# Tuning an antibody Fv against the nucleoid-associated protein BSOLF_2762

The target is the bacterial protein BSOLF_2762: MNMQNMMKQVKKMQQEMEKAQEALKHKTVTGTAGGGAVQVEMNGHKEVLSIKLKQEVVDPEDLSMLEDLLVLAVNDALAKVDALAQEDLGKITGGLKLPGLF

The starting antibody Fv is: VH: QVQLVQSGAEVKKPGSSVKVSCKASGYTSDNASYSWVRQAPGQGLEWIGGIIIFFNYINYNAKFQGRVTITVDKSTTTAYMELSSLRSEDTAVYFCARRTLKFLEEAVEVWGQGTTVTVSS VL: DIQMTQSPSSLSASVGDRVTITCKASQSVFFFLAWYQQKPGKAPKFLIYAASKLQSGVPDRFSGSGSGTDFTLTISSLQPEDFATYFCQQLLMEPLTFGQGTKLEIK

In silico complex, binder last:
């Protein structure tokens, strides 16, 4: 591969990375806790789209359990978004390291 | 323009861990990366690893495999590098650098002031 | 890993001299090569990107050339503030390795 072709490939990768970043807004994951009693739906830009609770985790006398489960479910969703974003970047690179990004 | 301010000097015992912070101020965007680089006394520069912020895409120098963790807190615009199982040869100045993701164009690259980590035997 | 070897390891020069520092990669890095200047007790300063392109705010007496495996940093007329250590770094693949450095001293 000559230098001109390498430069075109690198510019195309940069453009594909920008497209992937925008596309992640339309991809979703579900974070869960308490065996699915708390569910958080989140997109690839880490925007929370919905939260769903089963009735058994709502206790007006003890909110701390629900609060703990919500934290776990949000963090689970965040971890899944990170994995999704890393996978999508890997598809663009095709296993090639991304020159000059670091 | 972006400025990077790192946490203060640390003295550590062998076998412990250190976590260095690198706070960005000024205009920042997620279209950037951080790199961590160290320099032992009287020695050259050694790349530790880096992170592409938006994708949370992290690479480490294999030399540090299993001992280094790089993270970013976007809410505080702060990058972190944690190095565990410290040895005397980890004594160095640790630098962070932030670079825009423009590898065919002029990149804006900014360096922190460095954090001295001393591991006493 | 891609090894980066600088020559010379050190040199002495006078103000006004033309100096040349070389950097050799163990395999082709195309144009993914940067040059840095570092003064004692300070962080490295970014000088050259893409092997030959000057960072904004860097004096035009600095220039870079080369591609593939052989790269050169040139200072056309050395100034007192140019006495420092210079590093190259390859940016093609991880680990993003540096050369061992070239110390430029006043004669």
């Amino acid at each position: 591969m000559n230098m001109q072709n390498m430069m075109k490939q690198v510019k195309k990768m940069q453009q594909e990375m920008e497209k992937a970043q925008e596309a992640l807004k339309h991809k979703t994951v579900t974070g869960t806790a308490g065996g699915g009693a708390v569910q958080v739906e989140m997109n690839g830009h880490k925007e929370v789209l919905s939260i769903k609770l089963k009735q058994e985790v709502v206790d007006p006398e003890d909110l701390s359990m629900l609060e703990d489960l919500l934290v776990l479910a949000v963090n689970d969703a965040l971890a899944k978004v990170d994995a999704l974003a890393q996978e999508d970047l890997g598809k663009i690179t095709g296993g090639l390291k991304l020159p000059g990004l670091f | 323009q972006v400025q990077l301010v790192q946490s203060g000097a640390e003295v550590k015992k062998p076998g412990s861990s250190v976590k260095v912070s690198c706070k960005a101020s000024g205009y920042t965007s997620d279209n950037a990366s951080y790199s961590w680089v160290r320099q032992a006394p009287g020695q050259g520069l050694e790349w530790i690893g880096g992170i592409i912020i938006f994708f949370n895409y992290i690479n480490y120098n294999a030399k540090f495999q299993g001992r280094v963790t790089i993270t970013v807190d976007k809410s505080t615009t702060t990058a972190y590098m944690e190095l565990s199982s410290l040895r005397s040869e980890d004594t160095a100045v640790y630098f962070c650098a932030r670079r825009t993701l423009k590898f065919l164009e002029e990149a804006v690259e900014v360096w922190g002031q460095g954090t001295t980590v001393t591991v006493s035997s | 890993d891609i090894q980066m070897t600088q020559s010379p390891s050190s040199l002495s020069a006078s103000v006004g001299d033309r100096v040349t520092i070389t950097c050799k990669a163990s395999q082709s890095v195309f144009f993914f090569l940067a040059w840095y200047q570092q003064k004692p007790g300070k962080a490295p300063k970014f000088l050259i990107y893409a092997a030959s392109k000057l960072q904004s705010g860097v004096p035009d007496r600095f220039s870079g050339s080369g591609s593939g495996t052989d790269f050169t940093l040139t200072i056309s007329s050395l100034q007192p503030e140019d006495f420092a250590t210079y590093f190259c770094q390859q940016l093609l693949m991880e680990p993003l390795t540096f050369g061992q450095g070239t110390k430029l001293e006043i004669k």

The site combines helical surfaces of the target, including M3 to L24 and D82 to T93, with a largely hydrophobic tail running from L96 to F102. Numbering is sequential along each chain, and antibody residues are marked heavy or light. Every structure and outcome here comes from computation, not measurement. Each mutant is compared with its parent, the best design up to that point.

## 1. Heavy positions 51 and 99

What happens with I to L at heavy position 51 and R to N at heavy position 99? The pair is predicted to be deleterious. In the parent, heavy I51 in CDR-H2 makes no consistent contact, and heavy R99 in CDR-H3 only grazes target G100 and F102. The mutant cannot be placed reliably on the target, so the cause remains unclear.

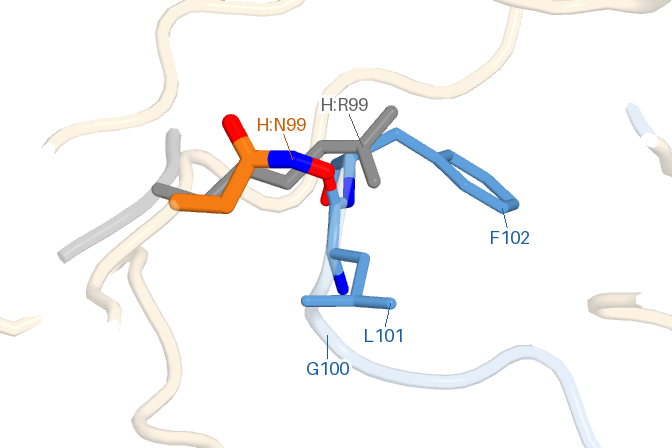
R to N at heavy position 99, with the old side chain gray, the new one orange, and target G100, L101 and F102 blue. The close-ups each come from a single predicted structure, whose polar contacts are dashed; the discussion ignores those that don't recur across predictions.

## 2. Heavy position 103

How does F to I at heavy position 103 fare? The modelled interaction gets stronger, and this mutant becomes the parent. Heavy F103, in CDR-H3, rests against target V10, Q14 and L101. Isoleucine keeps the contacts with V10 and L101, while its backbone hydrogen-bonds to Q14. A smaller aliphatic group may fit better between helix and tail, even though heavy F55 loses target M17 and heavy N56 loses its hydrogen bond to target D82.

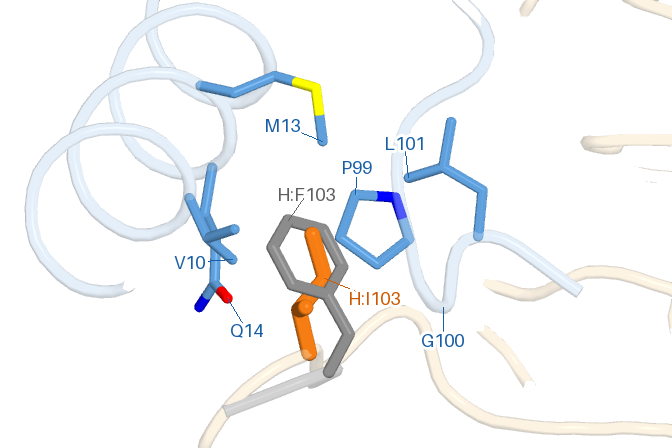
F to I at heavy position 103, with target V10, Q14 and L101.

## 3. Heavy position 33

What does S to Y at heavy position 33 do? It is strongly disfavored by the calculation. Heavy S33, in CDR-H1, hydrogen-bonds to the backbone of target L101 and lies against F102. The mutant yields no dependable binding geometry, but a plausible reading is that tyrosine is too bulky to sit so close to the tail.

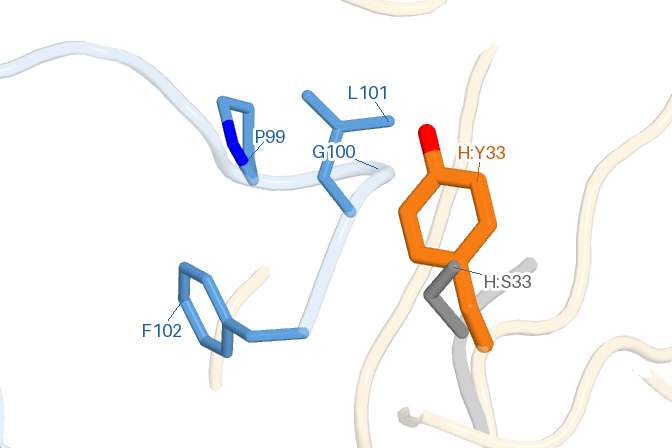
S to Y at heavy position 33, beside target P99 to F102.

## 4. Heavy position 50

What follows from G to M at heavy position 50? The modelled interaction gets weaker. Heavy G50, in CDR-H2, just brushes target F102. Methionine reaches target P99, and light L92 gains contact with target L98. These added contacts do not explain the loss, though the space left by glycine may help accommodate the tail.

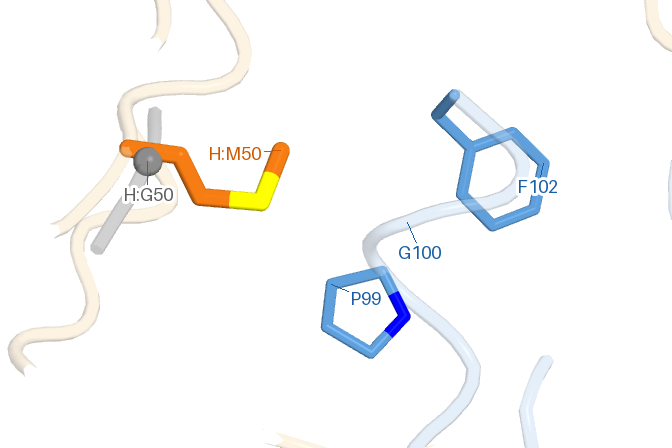
G to M at heavy position 50, with target P99, G100 and F102.

## 5. Light positions 92 and 93

What about L to F at light position 92 with M to E at light position 93? The pair is predicted to be beneficial and is carried forward. The old CDR-L3 residues only skim target K97 to P99. Now light F92 lies against target M6, light E93 meets target K97, and heavy R99 contacts target F102 and hydrogen-bonds to its backbone. An aromatic ring suits methionine and an acid suits lysine, but the two contributions cannot be separated here.

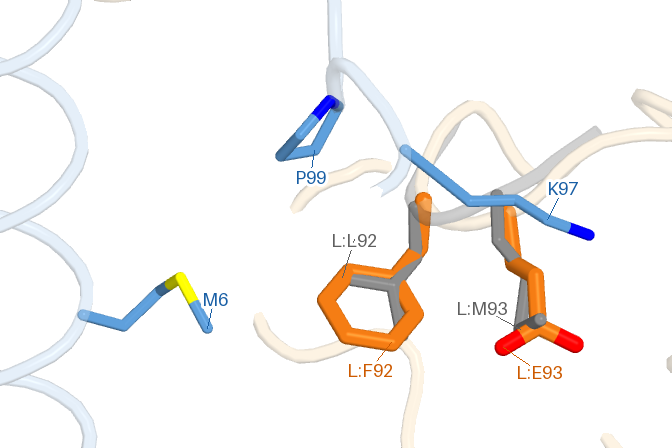
L to F at light position 92 and M to E at light position 93, with target M6, K97 and P99.

## 6. Heavy positions 57 and 104

How does the design respond to Y to L at heavy position 57 and L to K at heavy position 104? The combination is predicted to be highly deleterious. In the parent, heavy Y57 touches target L89 and L98, while heavy L104 touches target V10 and K11. No reliable complex emerges for the mutant. Lysine may be unwelcome beside a valine and another lysine, but losing the tyrosine ring could matter too.

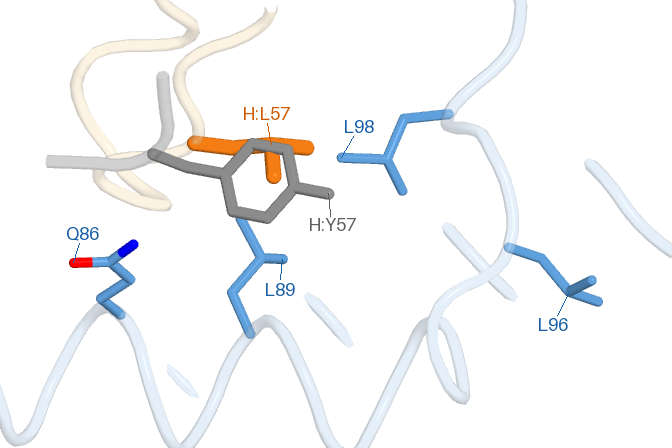
Y to L at heavy position 57, overlaid on the parent's pose, with target Q86, L89, L96 and L98.

## 7. Heavy position 103 and light position 94

What comes of I to V at heavy position 103 and E to L at light position 94? The calculation favors this mutant, making it the new parent. Heavy V103 keeps target V10 and G100 but gives up Q14 and L101. Where light E94 hardly reaches the tail, leucine nestles against target L96, L98 and F102 and forms a backbone-to-backbone hydrogen bond with target L96. That hydrophobic match is a likely contributor, although neither mutation is tested alone.

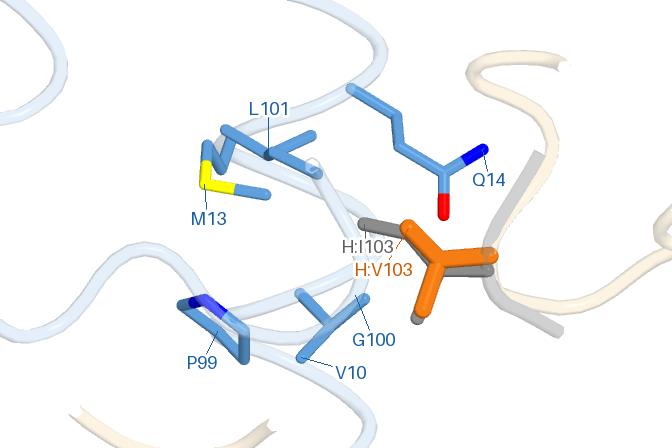
I to V at heavy position 103, with target V10, Q14, G100 and L101.

## 8. Heavy position 54

What is the effect of F to M at heavy position 54? It is disfavored by the calculation. Heavy F54, in CDR-H2, spans target Q21, L24 and H45, whereas methionine retains only Q21. Light E93 and L94 also stop packing against target L96. A broad ring seems to cover this patch better than a flexible chain.

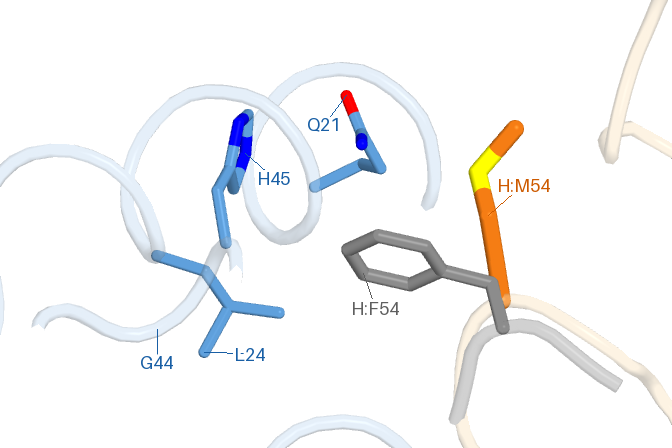
F to M at heavy position 54, with target Q21, L24 and H45.

## 9. Heavy position 33

How does S to T at heavy position 33 compare? It is predicted to be neutral, and the parent keeps serine. Threonine preserves both the hydrogen bond to the target L101 backbone and the contact with target F102. Taken with the tyrosine mutant, this suggests room for an extra methyl group but not for a ring.

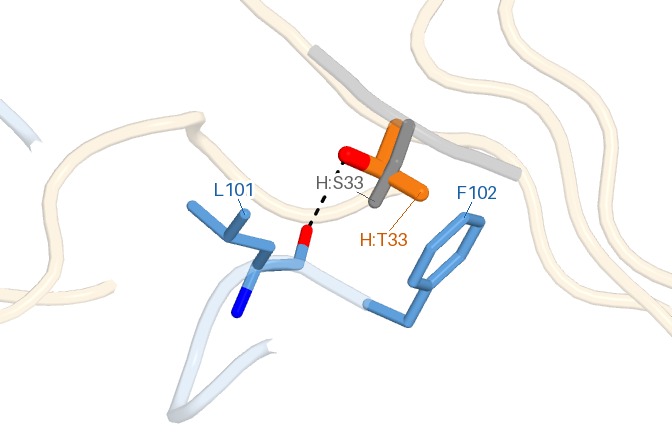
S to T at heavy position 33, with target L101 and F102.

## 10. Heavy positions 52 and 57

What if I to Q at heavy position 52 accompanies Y to W at heavy position 57? The modelled interaction gets much weaker. Heavy I52 bridges target L89, L101 and F102, while glutamine holds only F102. Tryptophan keeps target L89 and reaches P99 and F102, but lacks the tyrosine's hydrogen bond to T93. Heavy S33 also loses hold of the tail. Either polarity in a hydrophobic cluster or the larger ring could be responsible.

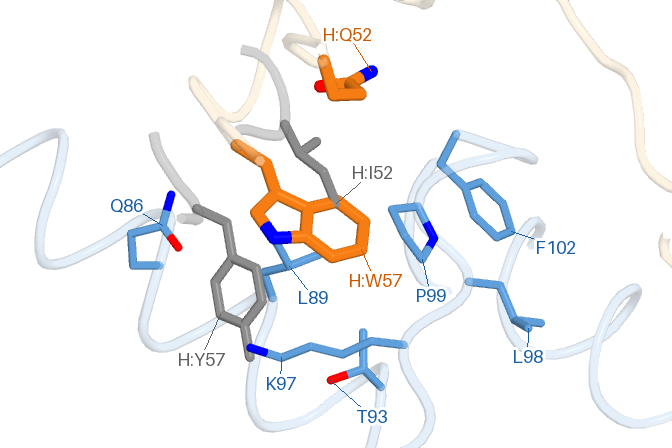
I to Q at heavy position 52 and Y to W at heavy position 57, with target L89, T93, P99 and F102.

## 11. Heavy positions 50 and 55

Where do G to K at heavy position 50 and F to L at heavy position 55 lead? The calculation strongly disfavors them. Unlike glycine, lysine hydrogen-bonds to the backbone of target G100 and F102. Leucine keeps target A85 and L89 and gains M17, but loses A20, Q21 and L24. The antibody shifts on the target, and heavy S33 and W47 both lose target F102, so the new hydrogen bonds apparently fail to offset the disrupted packing.

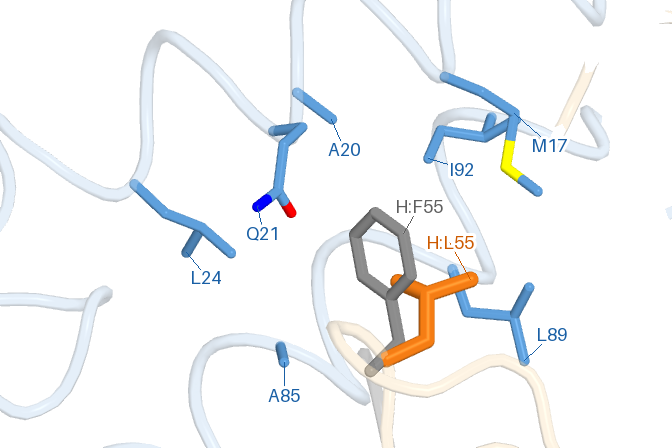
F to L at heavy position 55, with target M17, A20, Q21, L24, A85 and L89.

## 12. Light positions 32 and 91

How do F to Y at light position 32 and L to M at light position 91 perform? Together they are predicted to be deleterious. In CDR-L1, light Y32 keeps target M6, V10 and P99 and adds G100. Light M91 retains the backbone hydrogen bond with target G100 and also presses against it. The cost may lie elsewhere, since heavy I52, heavy Y57 and light E93 lose target L89, G90 and L96, respectively.

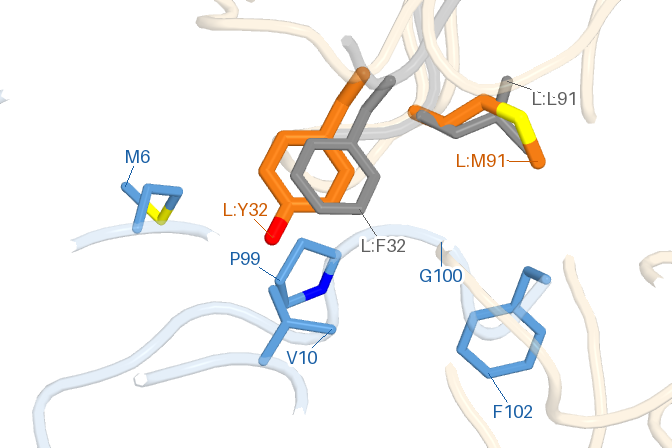
F to Y at light position 32 and L to M at light position 91, with target M6, V10, P99 and G100.

## 13. Heavy positions 52 and 55

What results from I to L at heavy position 52 and F to M at heavy position 55? The modelled interaction gets far weaker. Heavy L52 keeps target L101 and F102 but loses L89. Heavy M55 touches only target L89, leaving A20, Q21, L24 and A85. Both replacements are hydrophobic, which suggests that shape matters at one or both positions.

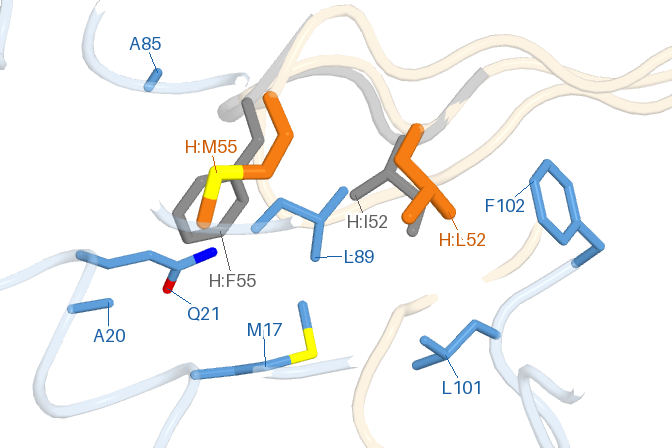
I to L at heavy position 52 and F to M at heavy position 55, with target A20, A85, L89 and F102.

## 14. Heavy position 55

And F to V at heavy position 55 on its own? It is predicted to be strongly deleterious. Valine still meets target A85 and L89 but no longer reaches A20, Q21 or L24. This single mutation supports the idea that phenylalanine bridges the two helices, and it fits the losses in the pairs containing leucine or methionine here.

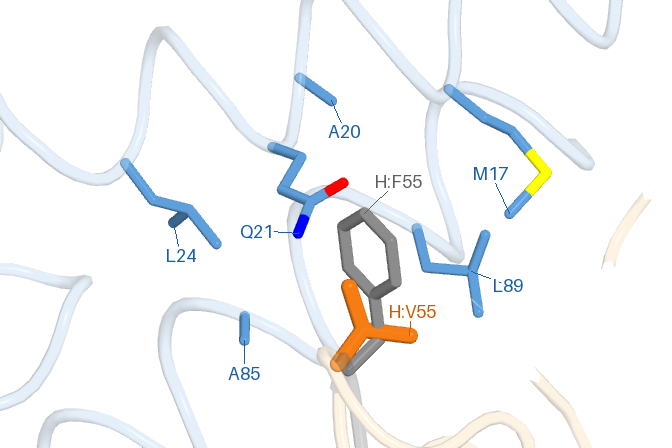
F to V at heavy position 55, with target A20, Q21, L24, A85 and L89.

## 15. Light position 92

What does F to V at light position 92 bring? The mutation is predicted to be neutral, so the parent stands. Light F92 lies against target M6 and K97, whereas valine instead forms a backbone-to-backbone hydrogen bond with target L98. The ring appears dispensable in this setting, perhaps because backbone pairing compensates.

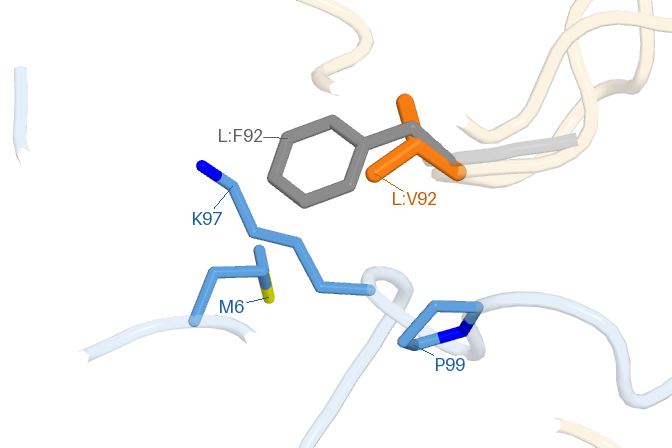
F to V at light position 92, with target M6, K97 and P99.

## What the predictions favor

The best design is mutant 7: VH: QVQLVQSGAEVKKPGSSVKVSCKASGYTSDNASYSWVRQAPGQGLEWIGGIIIFFNYINYNAKFQGRVTITVDKSTTTAYMELSSLRSEDTAVYFCARRTLKVLEEAVEVWGQGTTVTVSS VL: DIQMTQSPSSLSASVGDRVTITCKASQSVFFFLAWYQQKPGKAPKFLIYAASKLQSGVPDRFSGSGSGTDFTLTISSLQPEDFATYFCQQLFELPLTFGQGTKLEIK

It differs from the start by F to V at heavy position 103, and by L to F, M to E and E to L at light positions 92, 93 and 94. The calculation strongly favors it over the start, with moderate confidence in the predicted interface.

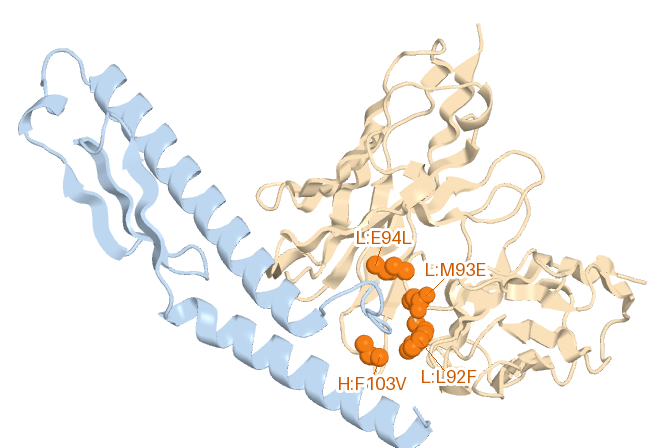
The final complex, with the target pale blue, the antibody pale orange, and side chains that differ from the start as orange spheres.

On the target's helices, the predictions favor phenylalanine at heavy position 54 and especially at 55. Heavy I52 and Y57 also seem worth keeping around target L89, though that evidence comes from paired mutations. Near target V10, the preference is for a compact aliphatic residue at heavy position 103, alongside heavy L104 and light F32.

Along the target's tail, the predictions favor a small hydroxyl-bearing side chain at heavy position 33 and glycine at heavy position 50. Light L94 against the hydrophobic tail residues and light E93 beside target K97 each belong to a favored pair, while light position 92 accepts phenylalanine or valine.

The calculations argue against bulk at heavy positions 33 and 50, against giving up the rings at heavy positions 54 and 55, and, more tentatively, against polar residues at heavy positions 52 and 104.